# Designing a minibinder against a Lachnospiraceae DtxR-family repressor

The binder covered a largely helical surface near the target's C-terminus, where aromatic and aliphatic side chains lay between polar and charged ones. The target was an iron (metal) dependent repressor of the DtxR family from Lachnospiraceae, possibly a single domain of it. All structures and binding outcomes here were computed, and none was tested experimentally.

Target sequence: MEENFYTLKGYEIKNHSEFSHTMEDYLEMIYRIASKNQYIRVNELAQMLHVSPPSSSKMVKKIKEQGYVEFEPYGIIKLTKKGKKLGQYLLHRHDVLNKFFCYINHSKSELEMVEKIEHYINEETIYHVEEFLKKHCK

Starting binder: GEEEEEEEEEEEARRAFAQIAENIADKMGSPELRRLAEKAREVGYDPDNPPEQLAEMQALIDKAERRRRRRRRRRRRRRRR

Predicted structure:
Amino acid sequence: MEENFYTLKGYEIKNHSEFSHTMEDYLEMIYRIASKNQYIRVNELAQMLHVSPPSSSKMVKKIKEQGYVEFEPYGIIKLTKKGKKLGQYLLHRHDVLNKFFCYINHSKSELEMVEKIEHYINEETIYHVEEFLKKHCK
Amino acid sequence: GEEEEEEEEEEEARRAFAQIAENIADKMGSPELRRLAEKAREVGYDPDNPPEQLAEMQALIDKAERRRRRRRRRRRRRRRR
Repeated sequence: MEENFYTLKGYEIKNHSEFSHTMEDYLEMIYRIASKNQYIRVNELAQMLHVSPPSSSKMVKKIKEQGYVEFEPYGIIKLTKKGKKLGQYLLHRHDVLNKFFCYINHSKSELEMVEKIEHYINEETIYHVEEFLKKHCK
Repeated sequence: GEEEEEEEEEEEARRAFAQIAENIADKMGSPELRRLAEKAREVGYDPDNPPEQLAEMQALIDKAERRRRRRRRRRRRRRRR
């Protein structure tokens, strides 16, 4: 795992723009789907996030206005370079927190807790938790 | 040896947990979460009862979220009147 890349880029993005917790959930999901080489449209995203299509469309437009996605032909959502960097960090943050809570709680999954709290955790803390996991877990 | 490594691991886990709790407390403005973070830093995570601290954290987050929703509803009603 590349240890320092996420810290610098995520920190800069977080400090220079307000990015709502809802926008983070959307971008993280878009990144998960894109990392599986799947294409996604607004309505499919709405289904996966359990929101209405109008809500999904409005949020994707906001994410596009911030420079994280673009539309391709036939309404396909594509991550920009900026969107890939932030999306990669958001997924990494999610995984780090899940591993840590699973470690201290001796469980296989802590997704409910992670989803409640991940938006509040700053990048410095994620870095430190990740370093703990590299040293003691993996 | 193994005993020193286990003690170091537990101490590092306690610091990481406390740091997570501090981040949440700062953003939510919850005195109860702040006290949880301080307690975690001082006495740490209990290796014999690990779920208790997570459950306490989750309960305090849920409480803070309910207070935020009630304040938003009260402000909307006052603005209409």

The 81-residue binder used mainly its first helix (contacts from positions 8 to 28) and its third (from position 50 onward). Residues numbered above 81 belong to the target, and the rest to the binder unless stated. Each variant was compared with the parent, the best design up to that point.

## 1. Positions 19 and 45

Replacing Q with S at position 19 and Y with L at position 45 left predicted binding about the same. The short serine lost glutamine's hydrogen bonds to target T125 and H128. In the loop, L45 still packed against I104 but could not bond to its backbone. These bonds seemed dispensable, though new packing by I20 and I24 may have compensated. The starting design remained the parent.

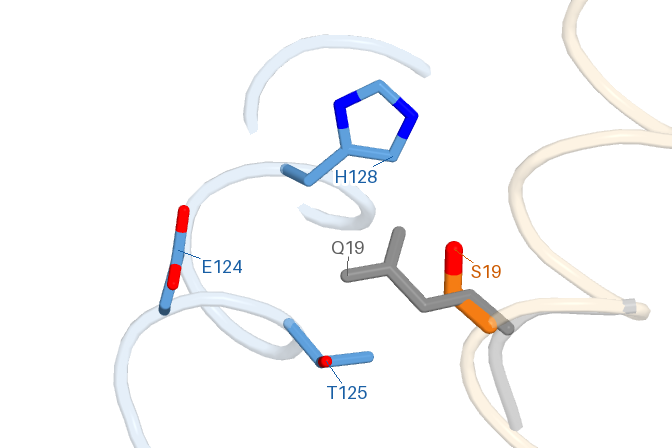
Q to S at position 19 near target E124, T125 and H128, with the old side chain gray, the new one orange and target residues blue. In every panel, a dashed line is a polar contact in that particular model; the text follows the consensus of the predictions, so the two can differ.

## 2. Positions 23 and 62

With N to F at position 23 and D to E at position 62, predicted affinity fell sharply, and no reliable complex emerged. N23 had hydrogen-bonded to target N122, its backbone and T125, which a phenyl ring cannot do. D62 had formed a salt bridge with K116, and glutamate kept the charge, making position 23 the likelier cause.

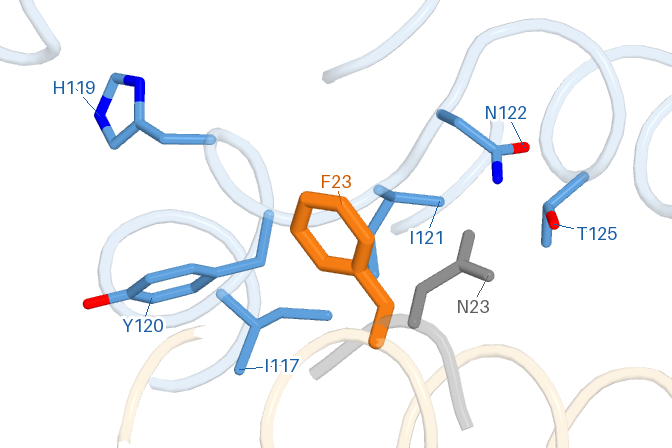
N to F at position 23, laid onto the parent's pose near target I121, N122 and T125.

## 3. Positions 27 and 54

K to Q at position 27 and L to I at position 54 scored level with the parent. Q27 lay against target Y120 as lysine had, suggesting that the charge mattered little. I54 kept the contacts with F101, I104 and N105 and added M113.

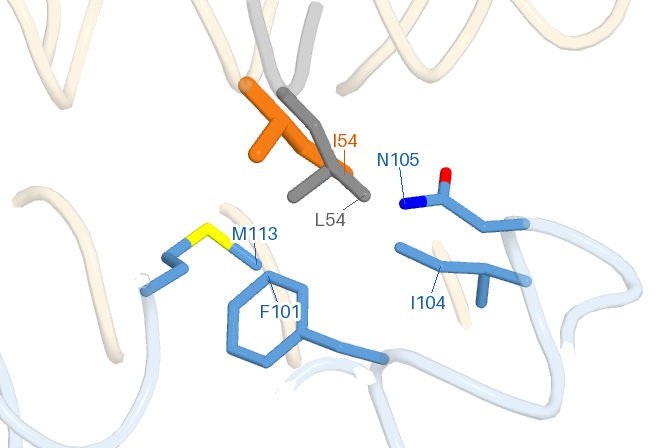
L to I at position 54, with target F101, I104, N105 and M113.

## 4. Positions 19 and 23

Q to N at position 19, with N to F at position 23, was predicted to weaken binding greatly. The binder could not be placed with confidence. Both original amides had bonded to target T125, but position 19 had already tolerated serine, so suspicion again fell on F23.

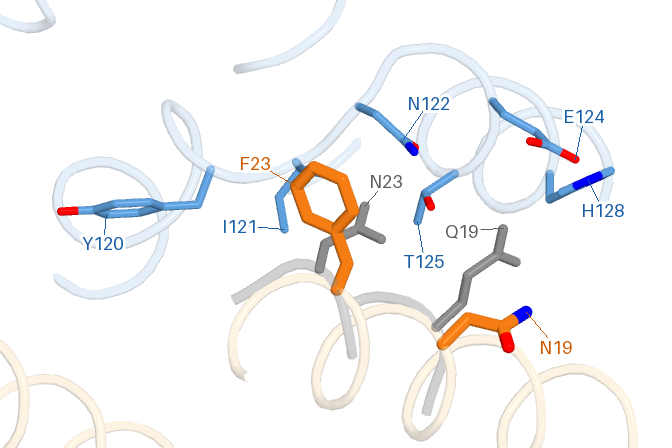
Q to N at position 19 and N to F at position 23, near target N122, T125 and H128.

## 5. Positions 20 and 62

Predicted affinity held steady with I to V at position 20 and D to E at position 62. I20 had nestled among target L97, F100, F101 and V129, whereas the smaller valine reached only F101, and the binder shifted. E62 kept the K116 salt bridge, further implicating F23 in variant 2.

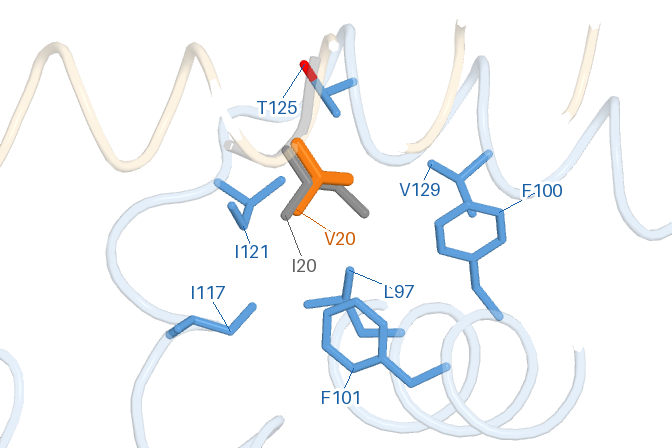
I to V at position 20, with target L97, F100, F101 and V129.

## 6. Positions 9 and 20

The variant with E to Y at position 9 and I to Y at position 20 scored far below the parent. Its placement was uncertain. E9 had hydrogen-bonded to target Y103 and touched F132 and H136. Tyrosine may have crowded that site or been too large and polar for the hydrophobic patch around position 20.

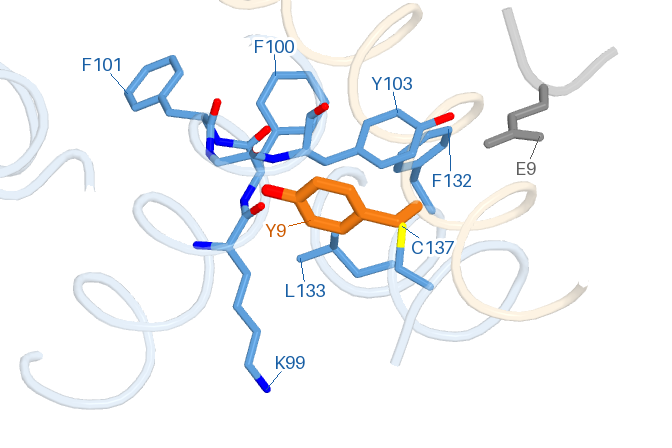
E to Y at position 9, laid onto the parent's pose near target F100, Y103 and F132.

## 7. Positions 27 and 54

Predicted binding was much weaker after K to L at position 27 and L to W at position 54. No dependable pose was found. Leucine could plausibly rest on target Y120 as lysine had, whereas tryptophan's double ring may not have fitted against F101, I104 and N105. Neither was tried alone.

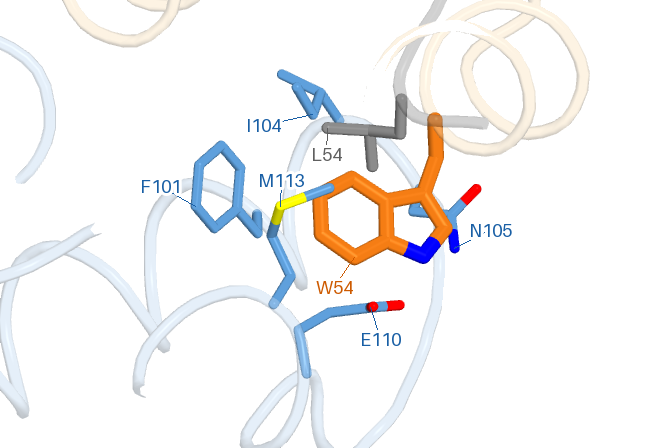
L to W at position 54, laid onto the parent's pose near target F101, I104 and N105.

## 8. Positions 12 and 27

E to D at position 12 and K to R at position 27 made little difference to predicted affinity. Both preserved charge. The shorter D12 retained the salt bridge to target K135 and the hydrogen bond to H136, while R27 stayed on Y120 and also reached the target's H16.

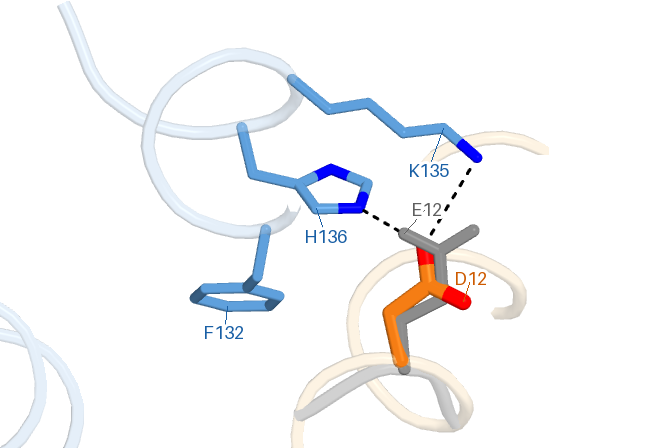
E to D at position 12, with target F132, K135 and H136.

## 9. Positions 9 and 19

E to V at position 9 and Q to E at position 19 scored about the same as the parent. V9 lost target Y103 but still lay against F132 and H136. E19, similar in shape to glutamine, kept the hydrogen bonds to T125 and H128 and added packing against the histidine.

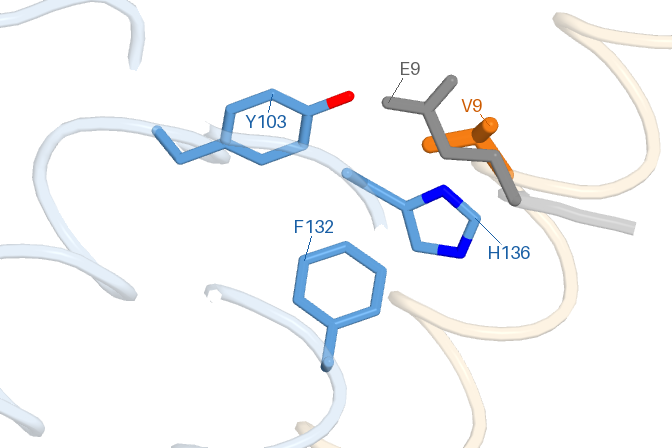
E to V at position 9, with target Y103, F132 and H136.

## 10. Positions 23 and 28

N to L at position 23 and M to E at position 28 brought a large fall in predicted affinity. The model settled on no convincing complex. Leucine is close to asparagine in size but cannot make its side-chain bonds to target N122 and T125. Glutamate also put a charge where methionine had packed on Y120, so either could have been responsible.

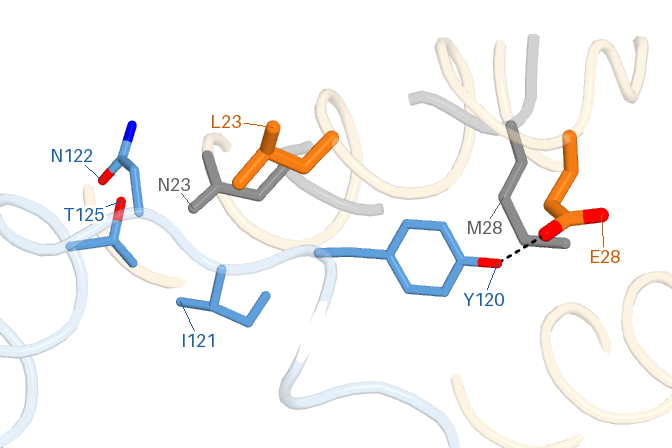
N to L at position 23 and M to E at position 28, near target Y120, I121, N122 and T125.

## 11. Positions 12 and 45

E to P at position 12 and Y to F at position 45 were predicted to weaken binding. P12 kept only target F132, losing the bonds to K135 and H136, and F45 no longer held I104. The binder shifted, and E9 lost packing against Y103 and F132. Proline may also have distorted the first helix.

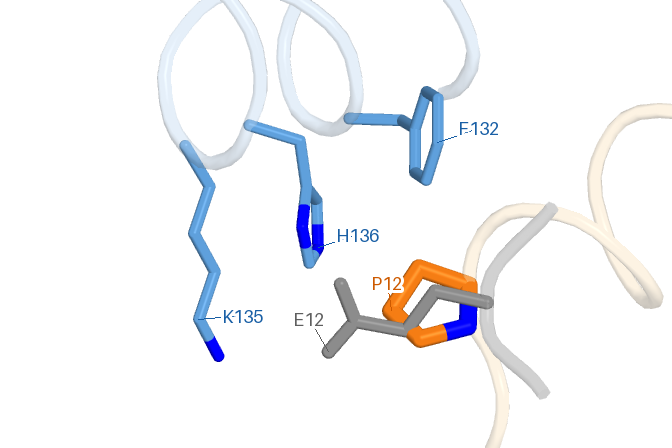
E to P at position 12, with target F132, K135 and H136.

## 12. Positions 20 and 51

Predicted affinity fell steeply with I to W at position 20 and P to N at position 51. No trustworthy pose remained. P51 had only grazed target N105, while I20 sat in the middle of the hydrophobic patch. As with tyrosine, a large ring probably overfilled that space.

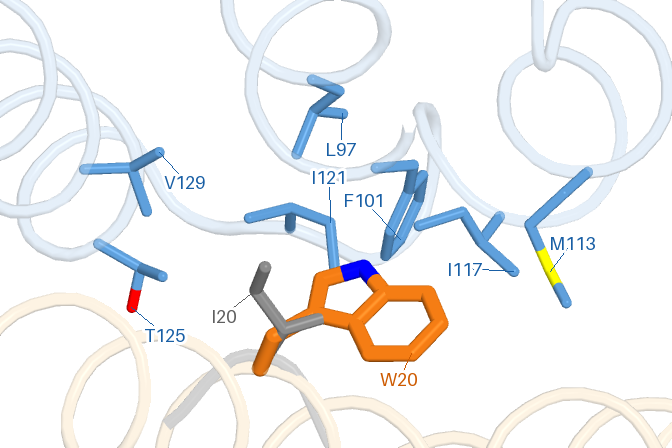
I to W at position 20, laid onto the parent's pose near target L97, F101 and V129.

## 13. Positions 8 and 54

E to H at position 8 and L to I at position 54 left predicted binding essentially unchanged. H8 gave up the salt bridge to target K135, which E12 had also engaged in the parent. The binder shifted, but I54 again kept leucine's contacts with F101, I104 and N105.

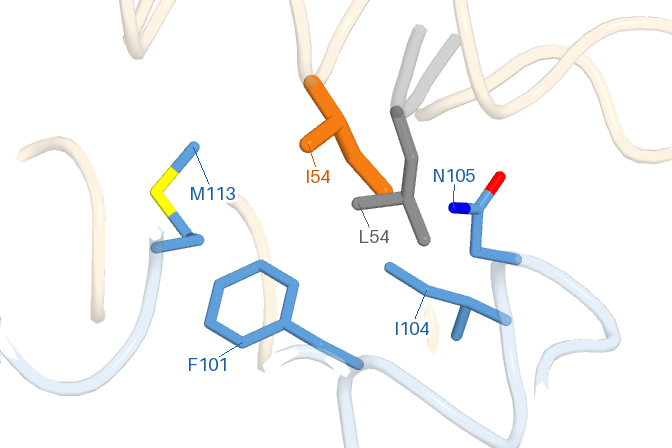
L to I at position 54, with target F101, I104, N105 and M113.

## 14. Positions 16 and 51

A to V at position 16 and P to I at position 51 scored on a par with the parent. The larger V16 kept target F100 and reached V129, but I20 lost V129, so that contact merely changed hands. The backbone of I51 hydrogen-bonded to N105, without evident benefit.

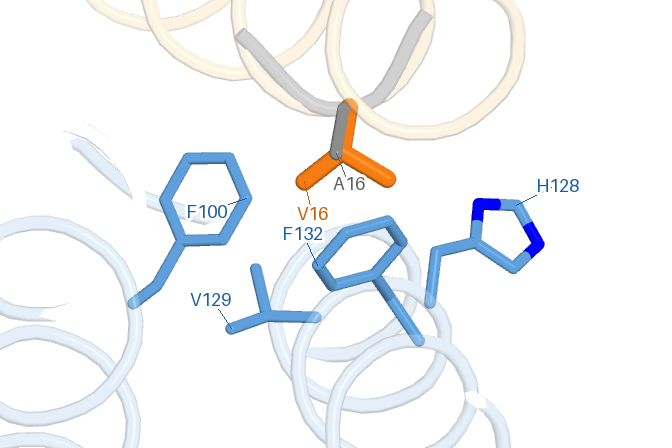
A to V at position 16, with target F100, H128, V129 and F132.

## 15. Positions 9 and 24

With E to D at position 9 and I to R at position 24, predicted binding was far weaker. The binder had no well-defined position. I24 had packed against target I117 and I121, a poor setting for a charge. Since position 9 had tolerated losing its Y103 bond, arginine was the likelier cause.

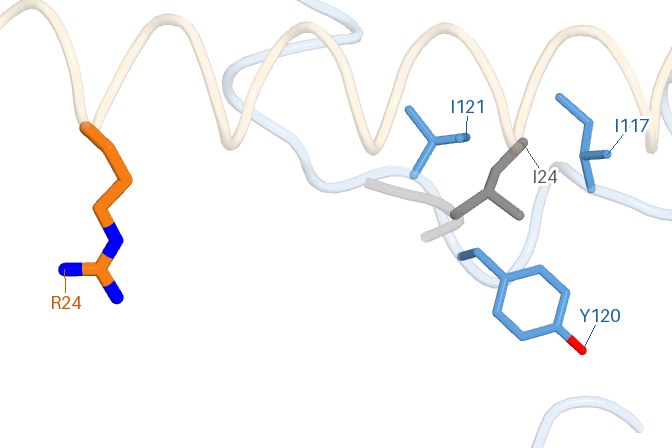
I to R at position 24, laid onto the parent's pose near target I117, Y120 and I121.

## 16. Positions 19 and 68

Predicted affinity barely moved with Q to E at position 19 and R to H at position 68. E19 again bonded to and packed against target T125 and H128. R68 had only brushed Y120, so little was lost when histidine made no lasting contact.

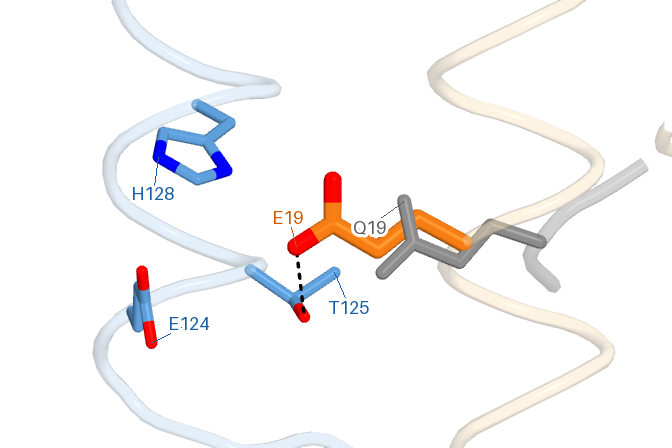
Q to E at position 19, with target E124, T125 and H128.

## 17. Positions 23 and 50

N to H at position 23 and P to V at position 50 scored well below the parent, a large drop that left the pose undetermined. Histidine can form hydrogen bonds, but its ring may not have matched asparagine's geometry at target N122 and T125. Replacing P50, which had touched H106, may also have contributed.

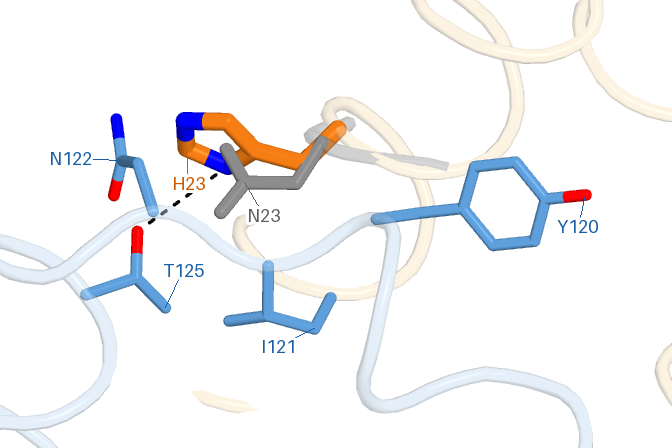
N to H at position 23, with target Y120, I121, N122 and T125.

## 18. Positions 28 and 47

With M to L at position 28 and P to N at position 47, predicted affinity rose. L28 packed against target Y120 as methionine had, and loop position 47 made no stable contact before or after. Elsewhere, I24 gained Y120, I61 gained K116, and E65 formed a salt bridge with K116. The binder may have seated better, though the replaced residues' own contacts did not explain why. This variant became the parent.

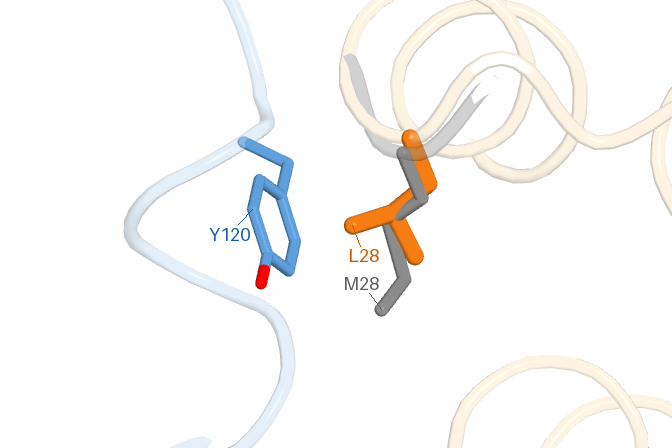
M to L at position 28, with target Y120.

## 19. Positions 19 and 58

Q to E at position 19 and Q to D at position 58 were predicted to strengthen binding. In this parent Q19 bonded only to target H128, whereas E19 bonded to and packed against both T125 and H128. D58 kept glutamine's contacts with M113 and K116 and added a salt bridge to K116, as E65 lost its own. E19 had brought no gain earlier, which hinted at D58, but the parent had changed too. Both replacements were kept.

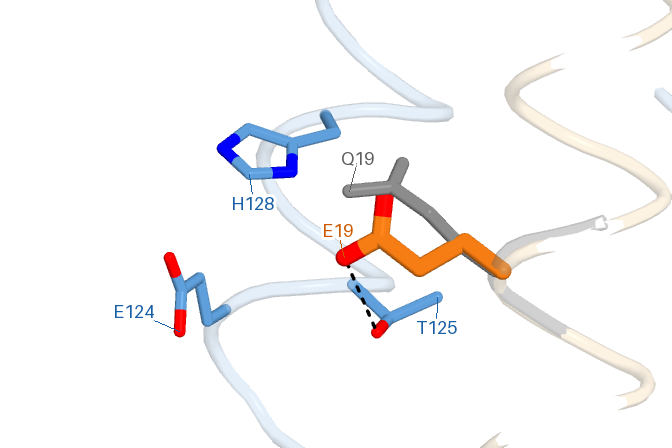
Q to E at position 19, with target E124, T125 and H128.

## The resulting design

Variant 19 was the best overall, with a confidently modelled interface and stronger predicted binding than the start. It carried the new residues E19, L28, N47 and D58.

Final binder: GEEEEEEEEEEEARRAFAEIAENIADKLGSPELRRLAEKAREVGYDNDNPPEQLAEMDALIDKAERRRRRRRRRRRRRRRR

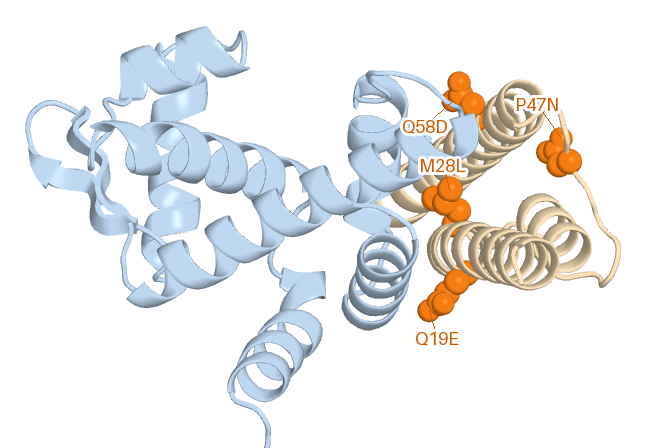
The final complex, with the target pale blue, the binder pale orange and side chains that differ from the start as orange spheres.

## What the target wants

The predictions favored medium-sized aliphatic side chains in the centre: I20 against target L97, F100, F101 and V129, I24 against I117, Y120 and I121, L28 on Y120, and leucine or isoleucine at position 54 beside F101. They also favored asparagine at position 23, bonded to N122 and T125, since every variant that replaced it scored far lower.

Around this core, the best model used acidic residues: E12 at target K135 and H136, E19 at T125 and H128, and D58 and D62 at K116. Positions 8, 9 and 19 tolerated losing individual polar contacts.

Because replacements came in pairs, individual causes remained inferences. With that caveat, the predictions argued against large rings at positions 20, 23 and 54, charges at 24 and 28, and proline at 12.